A binder for this site on a transposase from Cyanophyceae faces a chemically mixed surface. It has to cover greasy side chains without stranding the charged and polar groups among them, which give up water when buried.

Target sequence: MGAGTKYNVRLTPEQREDLQRVARNGYQSAKMILHARILLMADRAHPEGNWTDLQIAQALSVHSNTVARIRKLFVTGGEERALNRKVRETPPVKPKIAGEKAQRLLELYASQPPKGKDYWSLSLLVSELKARGLVKSICRETVRKVLKEHGIVLSRRKISP

Starting binder, an 84-residue minibinder with two helices: MSKKEILKELNKLFREYFRKDIKPVFKILREREKAEEEYWEAVDKGNKKLAQYYAEEAGKLKRKREKLIKQFKKVNKLYLKLRQ

The predicted pose of the binder on its target:
């Protein structure tokens, strides 16, 4: 006989329908789909729910601590918090600097490379950003990471996309 | 057309494709950041309905931006294959 657990999930009909849409929609992130499935199985308000954390963990191949954490996130912060990372964990004042540098980098990437070059390289982007006064300094690794965050890889020879 | 001329035109079209969507991607990011700021202000004031509205708005904008970035990734992958 299992003991009761803290943070009982009870979905409204609207929440259950939304989570079902998320869980069956293949273009959502794997993590979001997983969290939706956890909540659907944990839902005490539905006959097809009310699974234990152990049963959910086994069915979805995750640790039971993950199941308990997602239930807690839903009960304390709602559906959006349980499906996504918490917005409040974002640093309060830093995003504008990174966003502006990132936009300038991508606009440069989308422009024509210097005369005599067919393609951009990390070194060319760094030197050109500095030469045009778009940034004071930026390292190659930062350029690579920002491009990758926006779905851009410069060369297939080094790392397969 | 020669292979070299075809690749030069491909490079031009690829850059034009990315140029069209860069500004929208960053506009969406700024709008999401604004919605997140409004969310926390609403939480601090105890306005639960307004907080929920901005949480939903921030979530919609996040997914919209992710969809555009996913499209960039697909186009970039295809472009690299064509250069092969």
């Amino acid at each position: 006989m299992g003991a009761g657990t803290k943070y009982n999930v009870r979905l409204t009909p609207e929440q259950r329908e939304d989570l079902q849409r998320v869980a069956r929609n293949g273009y959502q992130s794997a993590k979001m789909i997983l969290h939706a499935r956890i909540l659907l199985m944990a839902d005490r308000a539905h006959p097809e729910g009310n699974w234990t954390d152990l049963q959910i963990a086994q069915a979805l191949s995750v640790h039971s601590n993950t199941v308990a954490r997602i239930r807690k996130l839903f009960v304390t912060g709602g559906e959006e918090r349980a499906l996504n990372r918490k917005v409040r964990e974002t640093p309060p004042v830093k995003p504008k600097i990174a966003g502006e540098k990132a936009q300038r980098l991508l606009e440069l990437y989308a422009s024509q490379p210097p005369k005599g070059k067919d393609y951009w390289s990390l070194s060319l982007l760094v030197s050109e950003l500095k030469a045009r006064g778009l940034v004071k300094s930026i390292c190659r690794e930062t350029v690579r990471k920002v491009l990758k965050e926006h779905g851009i890889v410069l060369s297939r020879r080094k790392i397969s996309p | 057309m020669s292979k070299k001329e075809i690749l030069k035109e491909l490079n031009k079209l690829f850059r034009e494709y990315f140029r069209k969507d860069i500004k929208p991607v960053f506009k969406i990011l700024r709008e999401r950041e604004k919605a997140e700021e409004e969310y926390w202000e609403a939480v601090d004031k105890g306005n639960k309905k307004l907080a929920q509205y901005y949480a939903e708005e921030a979530g919609k904008l996040k997914r919209k931006r992710e969809k555009l970035i996913k499209q960039f990734k697909k186009v970039n992958k295809l472009y690299l294959k064509l250069r092969q």

However plausible they look, all structures and binding effects here are computed, not measured.

## Design 1: R15T

Does the R15T variant gain or lose affinity compared with the starting design? It is predicted to lose a great deal. Binder R15, in helix 1, lies along target A110, S111, Q112 and P113. Threonine is probably too short to span that stretch, and the variant cannot be placed reliably. The start remains the working design.

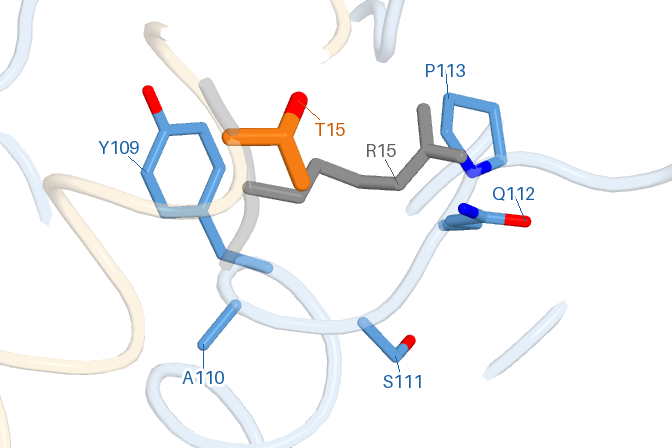
R15T beside target Y109 through P113, with the old side chain gray, the new one orange and target residues blue. The close-ups each come from a single predicted structure, whose polar contacts are dashed; only those that persist from model to model count as bonds in the text.

## Design 2: F26N, Y79H, Q84W

True or false: this variant and the working design bind about equally? False; predicted binding is far worse. Binder F26, in helix 1, rests against target A102, Q103, L106 and H150, while binder Y79 and Q84 only graze target Y119 and R156, respectively. No dependable complex emerges. Replacing the F26 ring with a polar amide is the likeliest cause, though it is not isolated here.

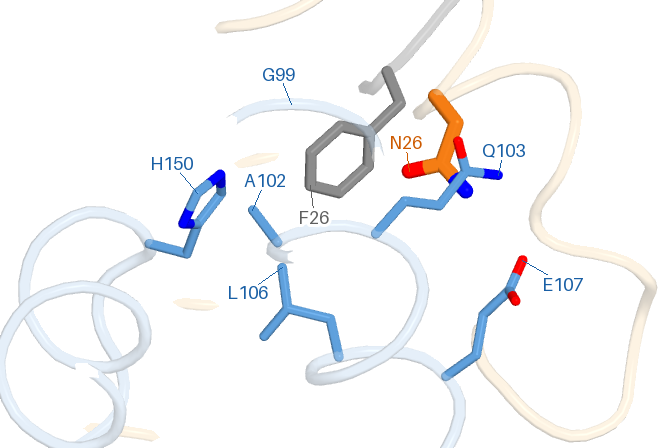
F26N, laid onto the earlier pose, near target A102, Q103, L106 and H150.

## Design 3: I22W

Does I22W strengthen or weaken the binder's hold on the target? It weakens it greatly, by prediction. Binder I22, in helix 1, sits against target L106 and E107. With tryptophan the binder's placement becomes uncertain, suggesting that a broad ring fits poorly here.

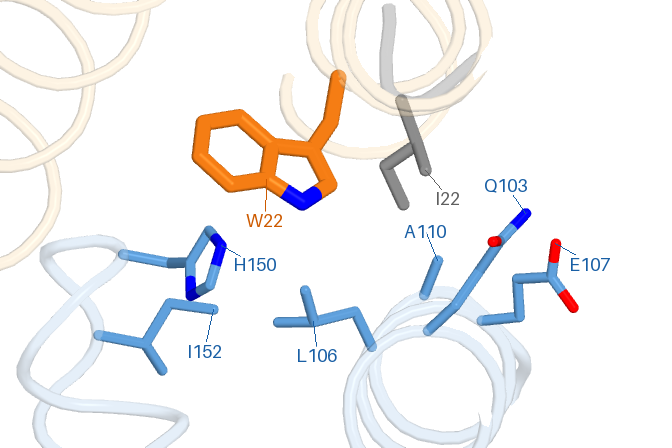
I22W among target L106, E107, A110 and H150.

## Design 4: R19A

Would the R19A variant bind less well than the working design? Yes, it is expected to. Binder R19 hydrogen-bonds to the backbone of target A110, which alanine hardly reaches. Binder R15 and F26 also shed contacts, and a new salt bridge from binder K8 to target D118 apparently cannot compensate.

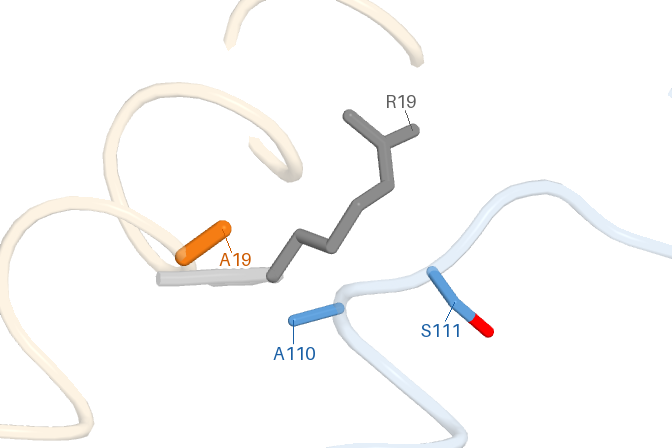
R19A beside target A110 and S111.

## Design 5: F26V

Does the F26V variant gain or lose affinity? It loses heavily in the prediction. The ring's contacts with target A102, Q103, L106 and H150 give way to an uncertain arrangement. Valine is also hydrophobic, so size and shape seem to matter too.

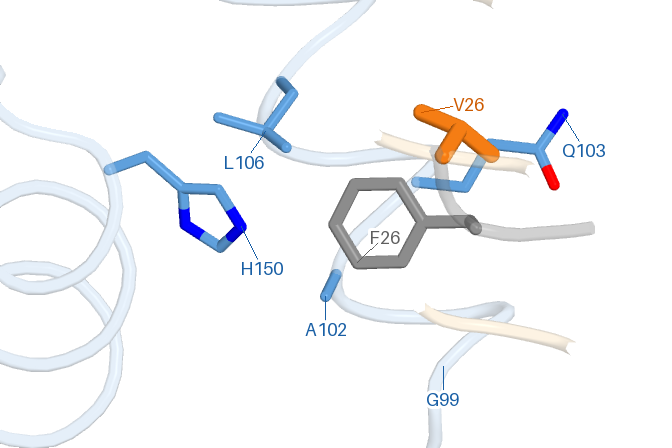
F26V facing target G99, A102, Q103, L106 and H150.

## Design 6: F72A

Is it true that the F72A variant and the working design bind about equally? No; the variant is predicted to bind better and becomes the working design. At this helix 2 position, both side chains only skim target H150 and G151, so the contacts do not explain the gain.

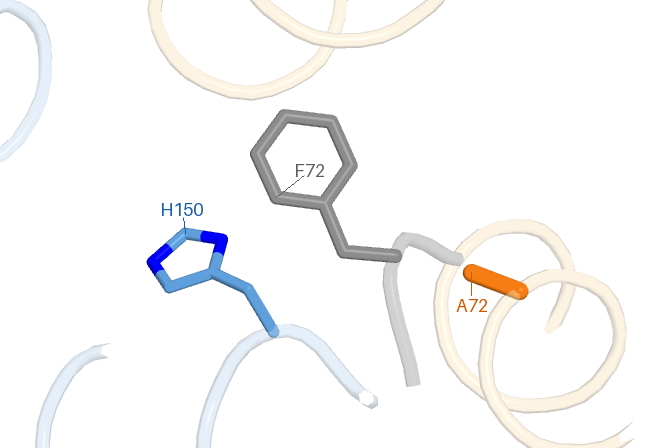
F72A near target H150.

## Design 7: F18M, K23R, Y39M

Does the binder hold the target better or worse with these helix 1 edits? Better, as modelled, and all three carry forward. Binder F18 touches only target I152 in the preceding design, whereas flexible M18 also reaches Y109 and A110. Binder position 23 still just brushes target Q103, and position 39 leaves target P13. The binder shifts, its E36 forming a salt bridge with target R37 and its W40 meeting target R37 and L40. No single edit can take the credit.

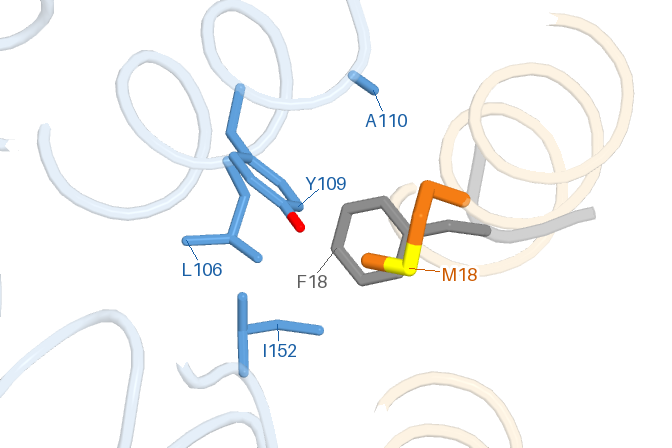
F18M, with the old binder laid onto the new pose, near target L106, Y109, A110 and I152.

## Design 8: R19L, E37R, Q71E

Would this variant bind less well? Yes, its computed binding is weaker. Binder L19 still touches target A110 but cannot donate arginine's hydrogen bond to that backbone. Binder positions 37 and 71 have no lasting target contact before or after, so R19L is the main suspect, echoing R19A.

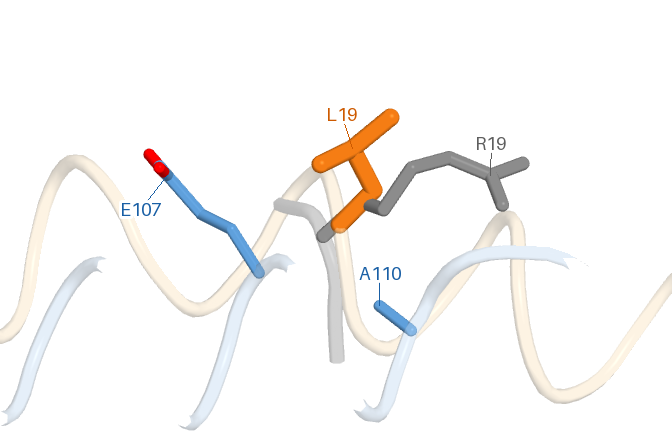
R19L beside target E107 and A110.

## Design 9: M18V, V43Y, N76K

Does this variant gain or lose affinity? A large loss is predicted. In the working design, M18 meets target Y109, A110 and I152, and V43 meets target W51. Binder N76 touches target I152 and hydrogen-bonds to the V153 backbone. The variant has no trustworthy placement, and shorter reach, crowding or a lost hydrogen bond could each be responsible.

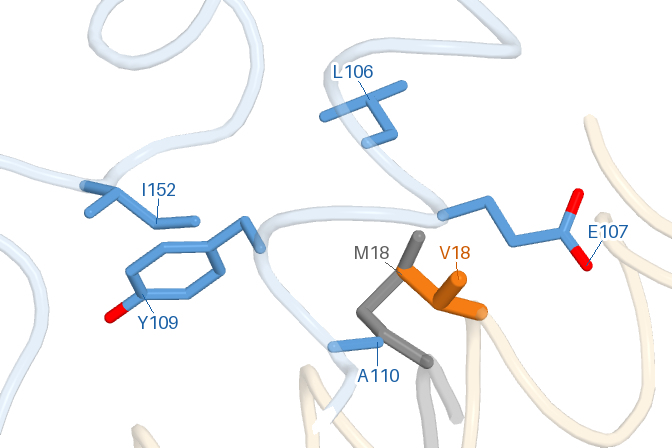
M18V near target Y109, A110 and I152.

## Design 10: V43I

True or false: the V43I variant and the working design bind about equally? True, by prediction, so V43 stays. Isoleucine, late in helix 1, keeps target W51 and adds M41, while binder R19 loses some contact with target A110. The extra carbon seems merely tolerated.

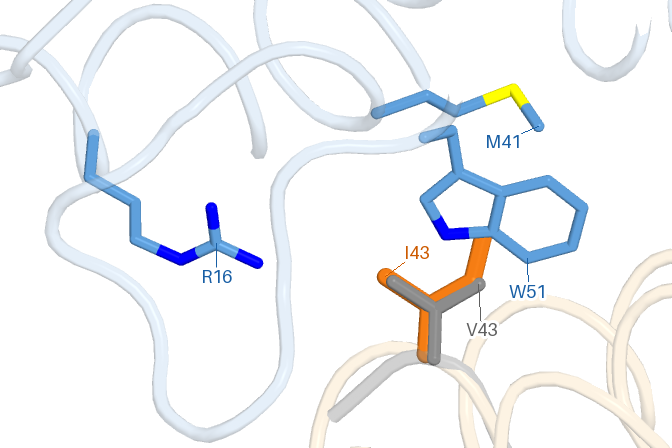
V43I beside target R16, M41 and W51.

## Design 11: F14Y

With F14Y, is the target bound more tightly or more loosely? More tightly in the prediction, and the edit joins the working design. The helix 1 ring still lies against target Y109 and now hydrogen-bonds to it as well. The added hydroxyl plausibly explains the gain, though other contacts move: binder V43 gains target M41, binder M18 leaves target A110, and the salt bridge to target R37 disappears.

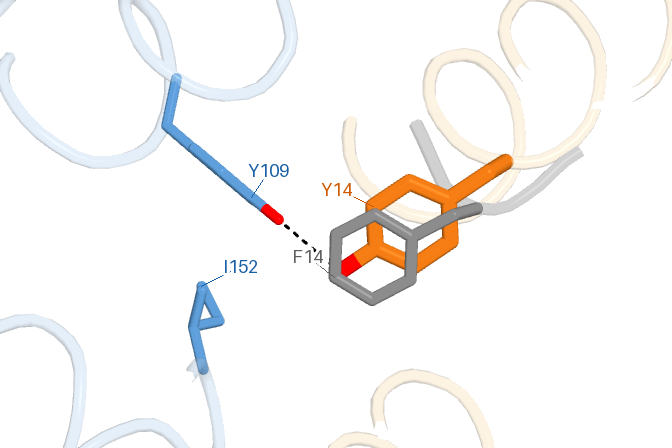
F14Y beside target Y109 and I152.

## Design 12: E37R, D44E, K70R

Would this variant bind less well? No, it is expected to bind about as well, and the working design stands. Binder E44 preserves the salt bridge that D44 makes with target R24, while binder positions 37 and 70 remain without a regular partner on the target.

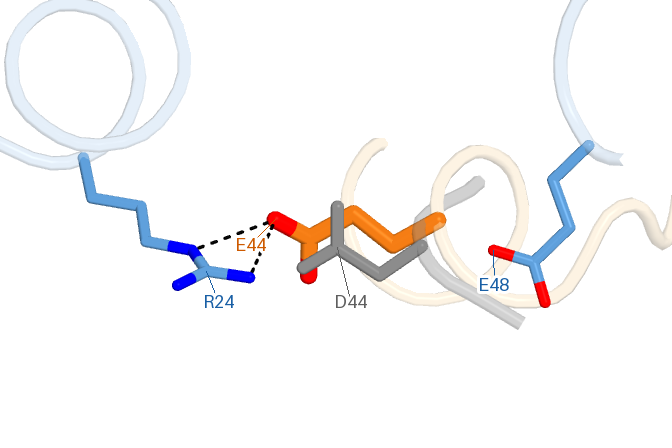
D44E near target R24 and E48.

## Design 13: D44E

Does D44E alone raise or lower affinity? Neither; predicted affinity is conserved, and D44 stays. Either carboxylate pairs with target R24, suggesting some freedom in length. As in the previous design, binder W40 picks up target A23 without evident benefit.

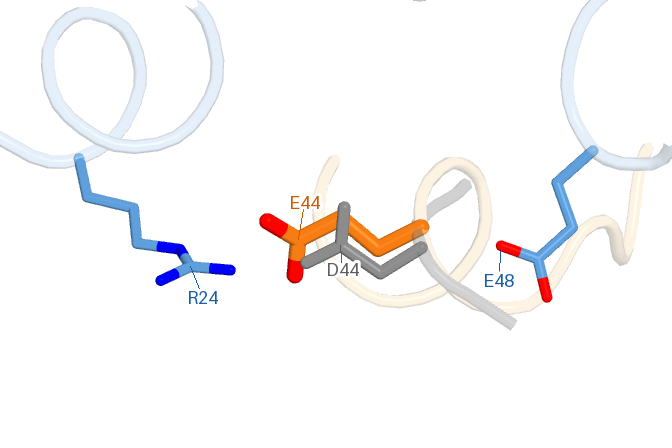
D44E alone, with target R24 and E48.

## Design 14: R19K, F26L, Y79M

Is it true that this variant binds about as well as the working design? No; it is predicted to bind far worse. Binder R19 by now only grazes target A110, as binder Y79 does target Y119, but F26 covers target G99, A102, Q103, L106 and H150. The variant cannot be positioned with confidence. Given F26V, losing the ring is the probable cause, although the other edits may contribute.

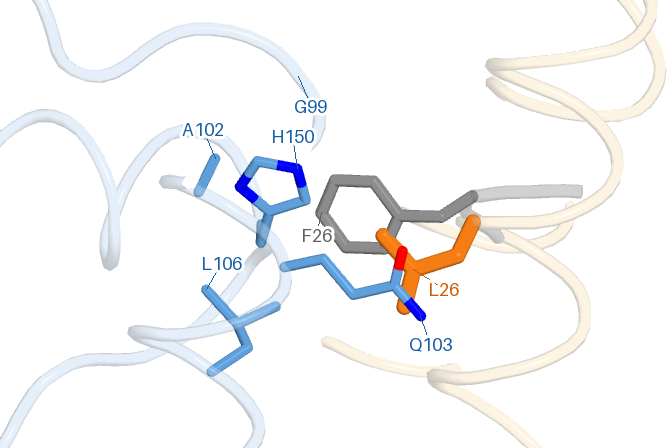
F26L, laid onto the earlier pose, among target G99, A102, Q103, L106 and H150.

## Design 15: V43I

With binder Y14 in place, does V43I help or hurt binding? Neither; modelled binding looks about equal, and valine is kept. V43 already rests on target M41 and W51, whereas isoleucine only lightly touches these and target R16.

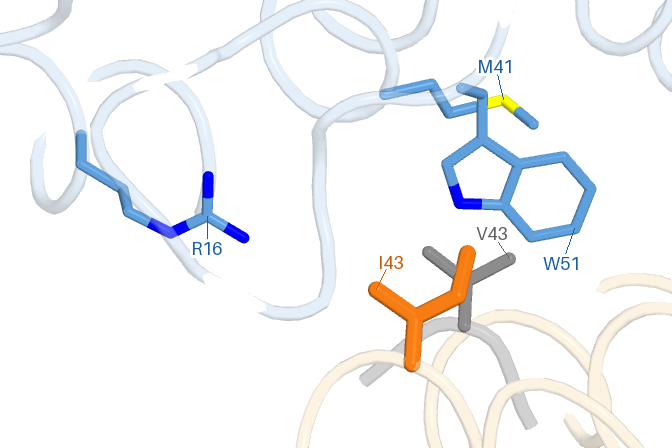
V43I near target R16, M41 and W51.

## Design 16: I22Y

Would the I22Y variant bind less well? Yes, according to the prediction. Tyrosine gives up target L106 and E107 to touch and hydrogen-bond with target H150, which loses its bond to binder R65. New contacts, including a salt bridge from binder R23 to target E107, apparently do not repay this. As with tryptophan, a ring seems to suit this position less than isoleucine.

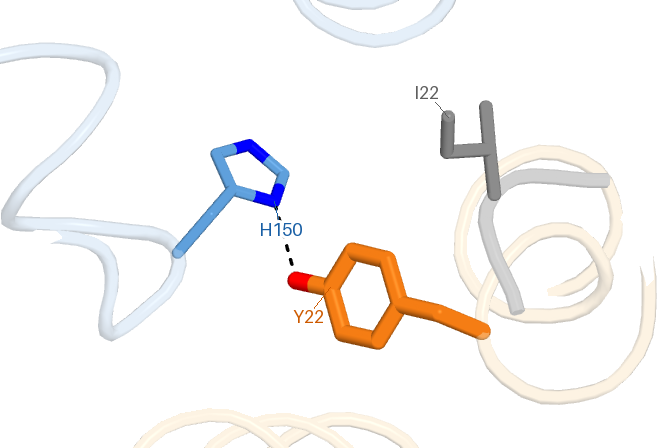
I22Y, with the old binder laid onto the new pose, beside target H150.

## What the predictions favor

The best overall is design 11, which carries F14Y, F18M, K23R, Y39M and F72A. Its interface is confidently modelled, and it is predicted to bind far better than the start.

Final sequence: MSKKEILKELNKLYREYMRKDIRPVFKILREREKAEEEMWEAVDKGNKKLAQYYAEEAGKLKRKREKLIKQAKKVNKLYLKLRQ

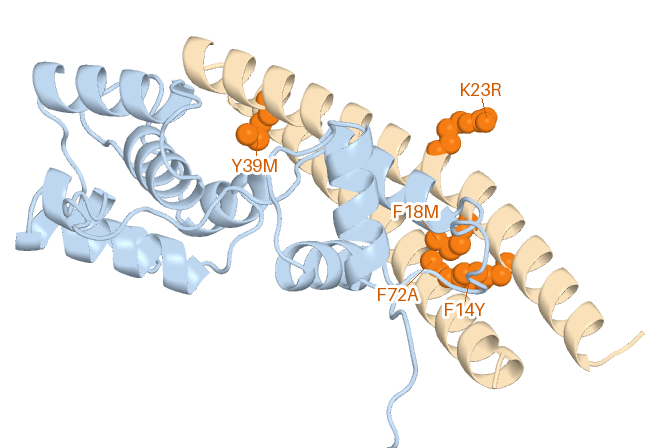
The final complex, with the target pale blue, the binder pale orange and side chains changed from the start as orange spheres.

Along binder helix 1, the predictions favor phenylalanine at 26 against target L106 and H150, compact isoleucine at 22, and a long arginine at 15 across target A110 to Q112. Tyrosine at 14 offers target Y109 both a ring and a hydrogen bond. Arginine is preferred at 19, though its backbone bond does not persist in every model. Methionine at 18 is supported only as part of a group.

Farther along, binder position 43 accepts valine or isoleucine near target W51, and 44 accepts either acid opposite target R24. In helix 2, alanine is favored over phenylalanine at 72. Binder R65 and N76 hydrogen-bond to target H150 and the V153 backbone, respectively, although neither is tested alone.

The predictions argue against shortening the binder's arginines at 15 and 19, placing a large aromatic at 22, or removing the ring at 26.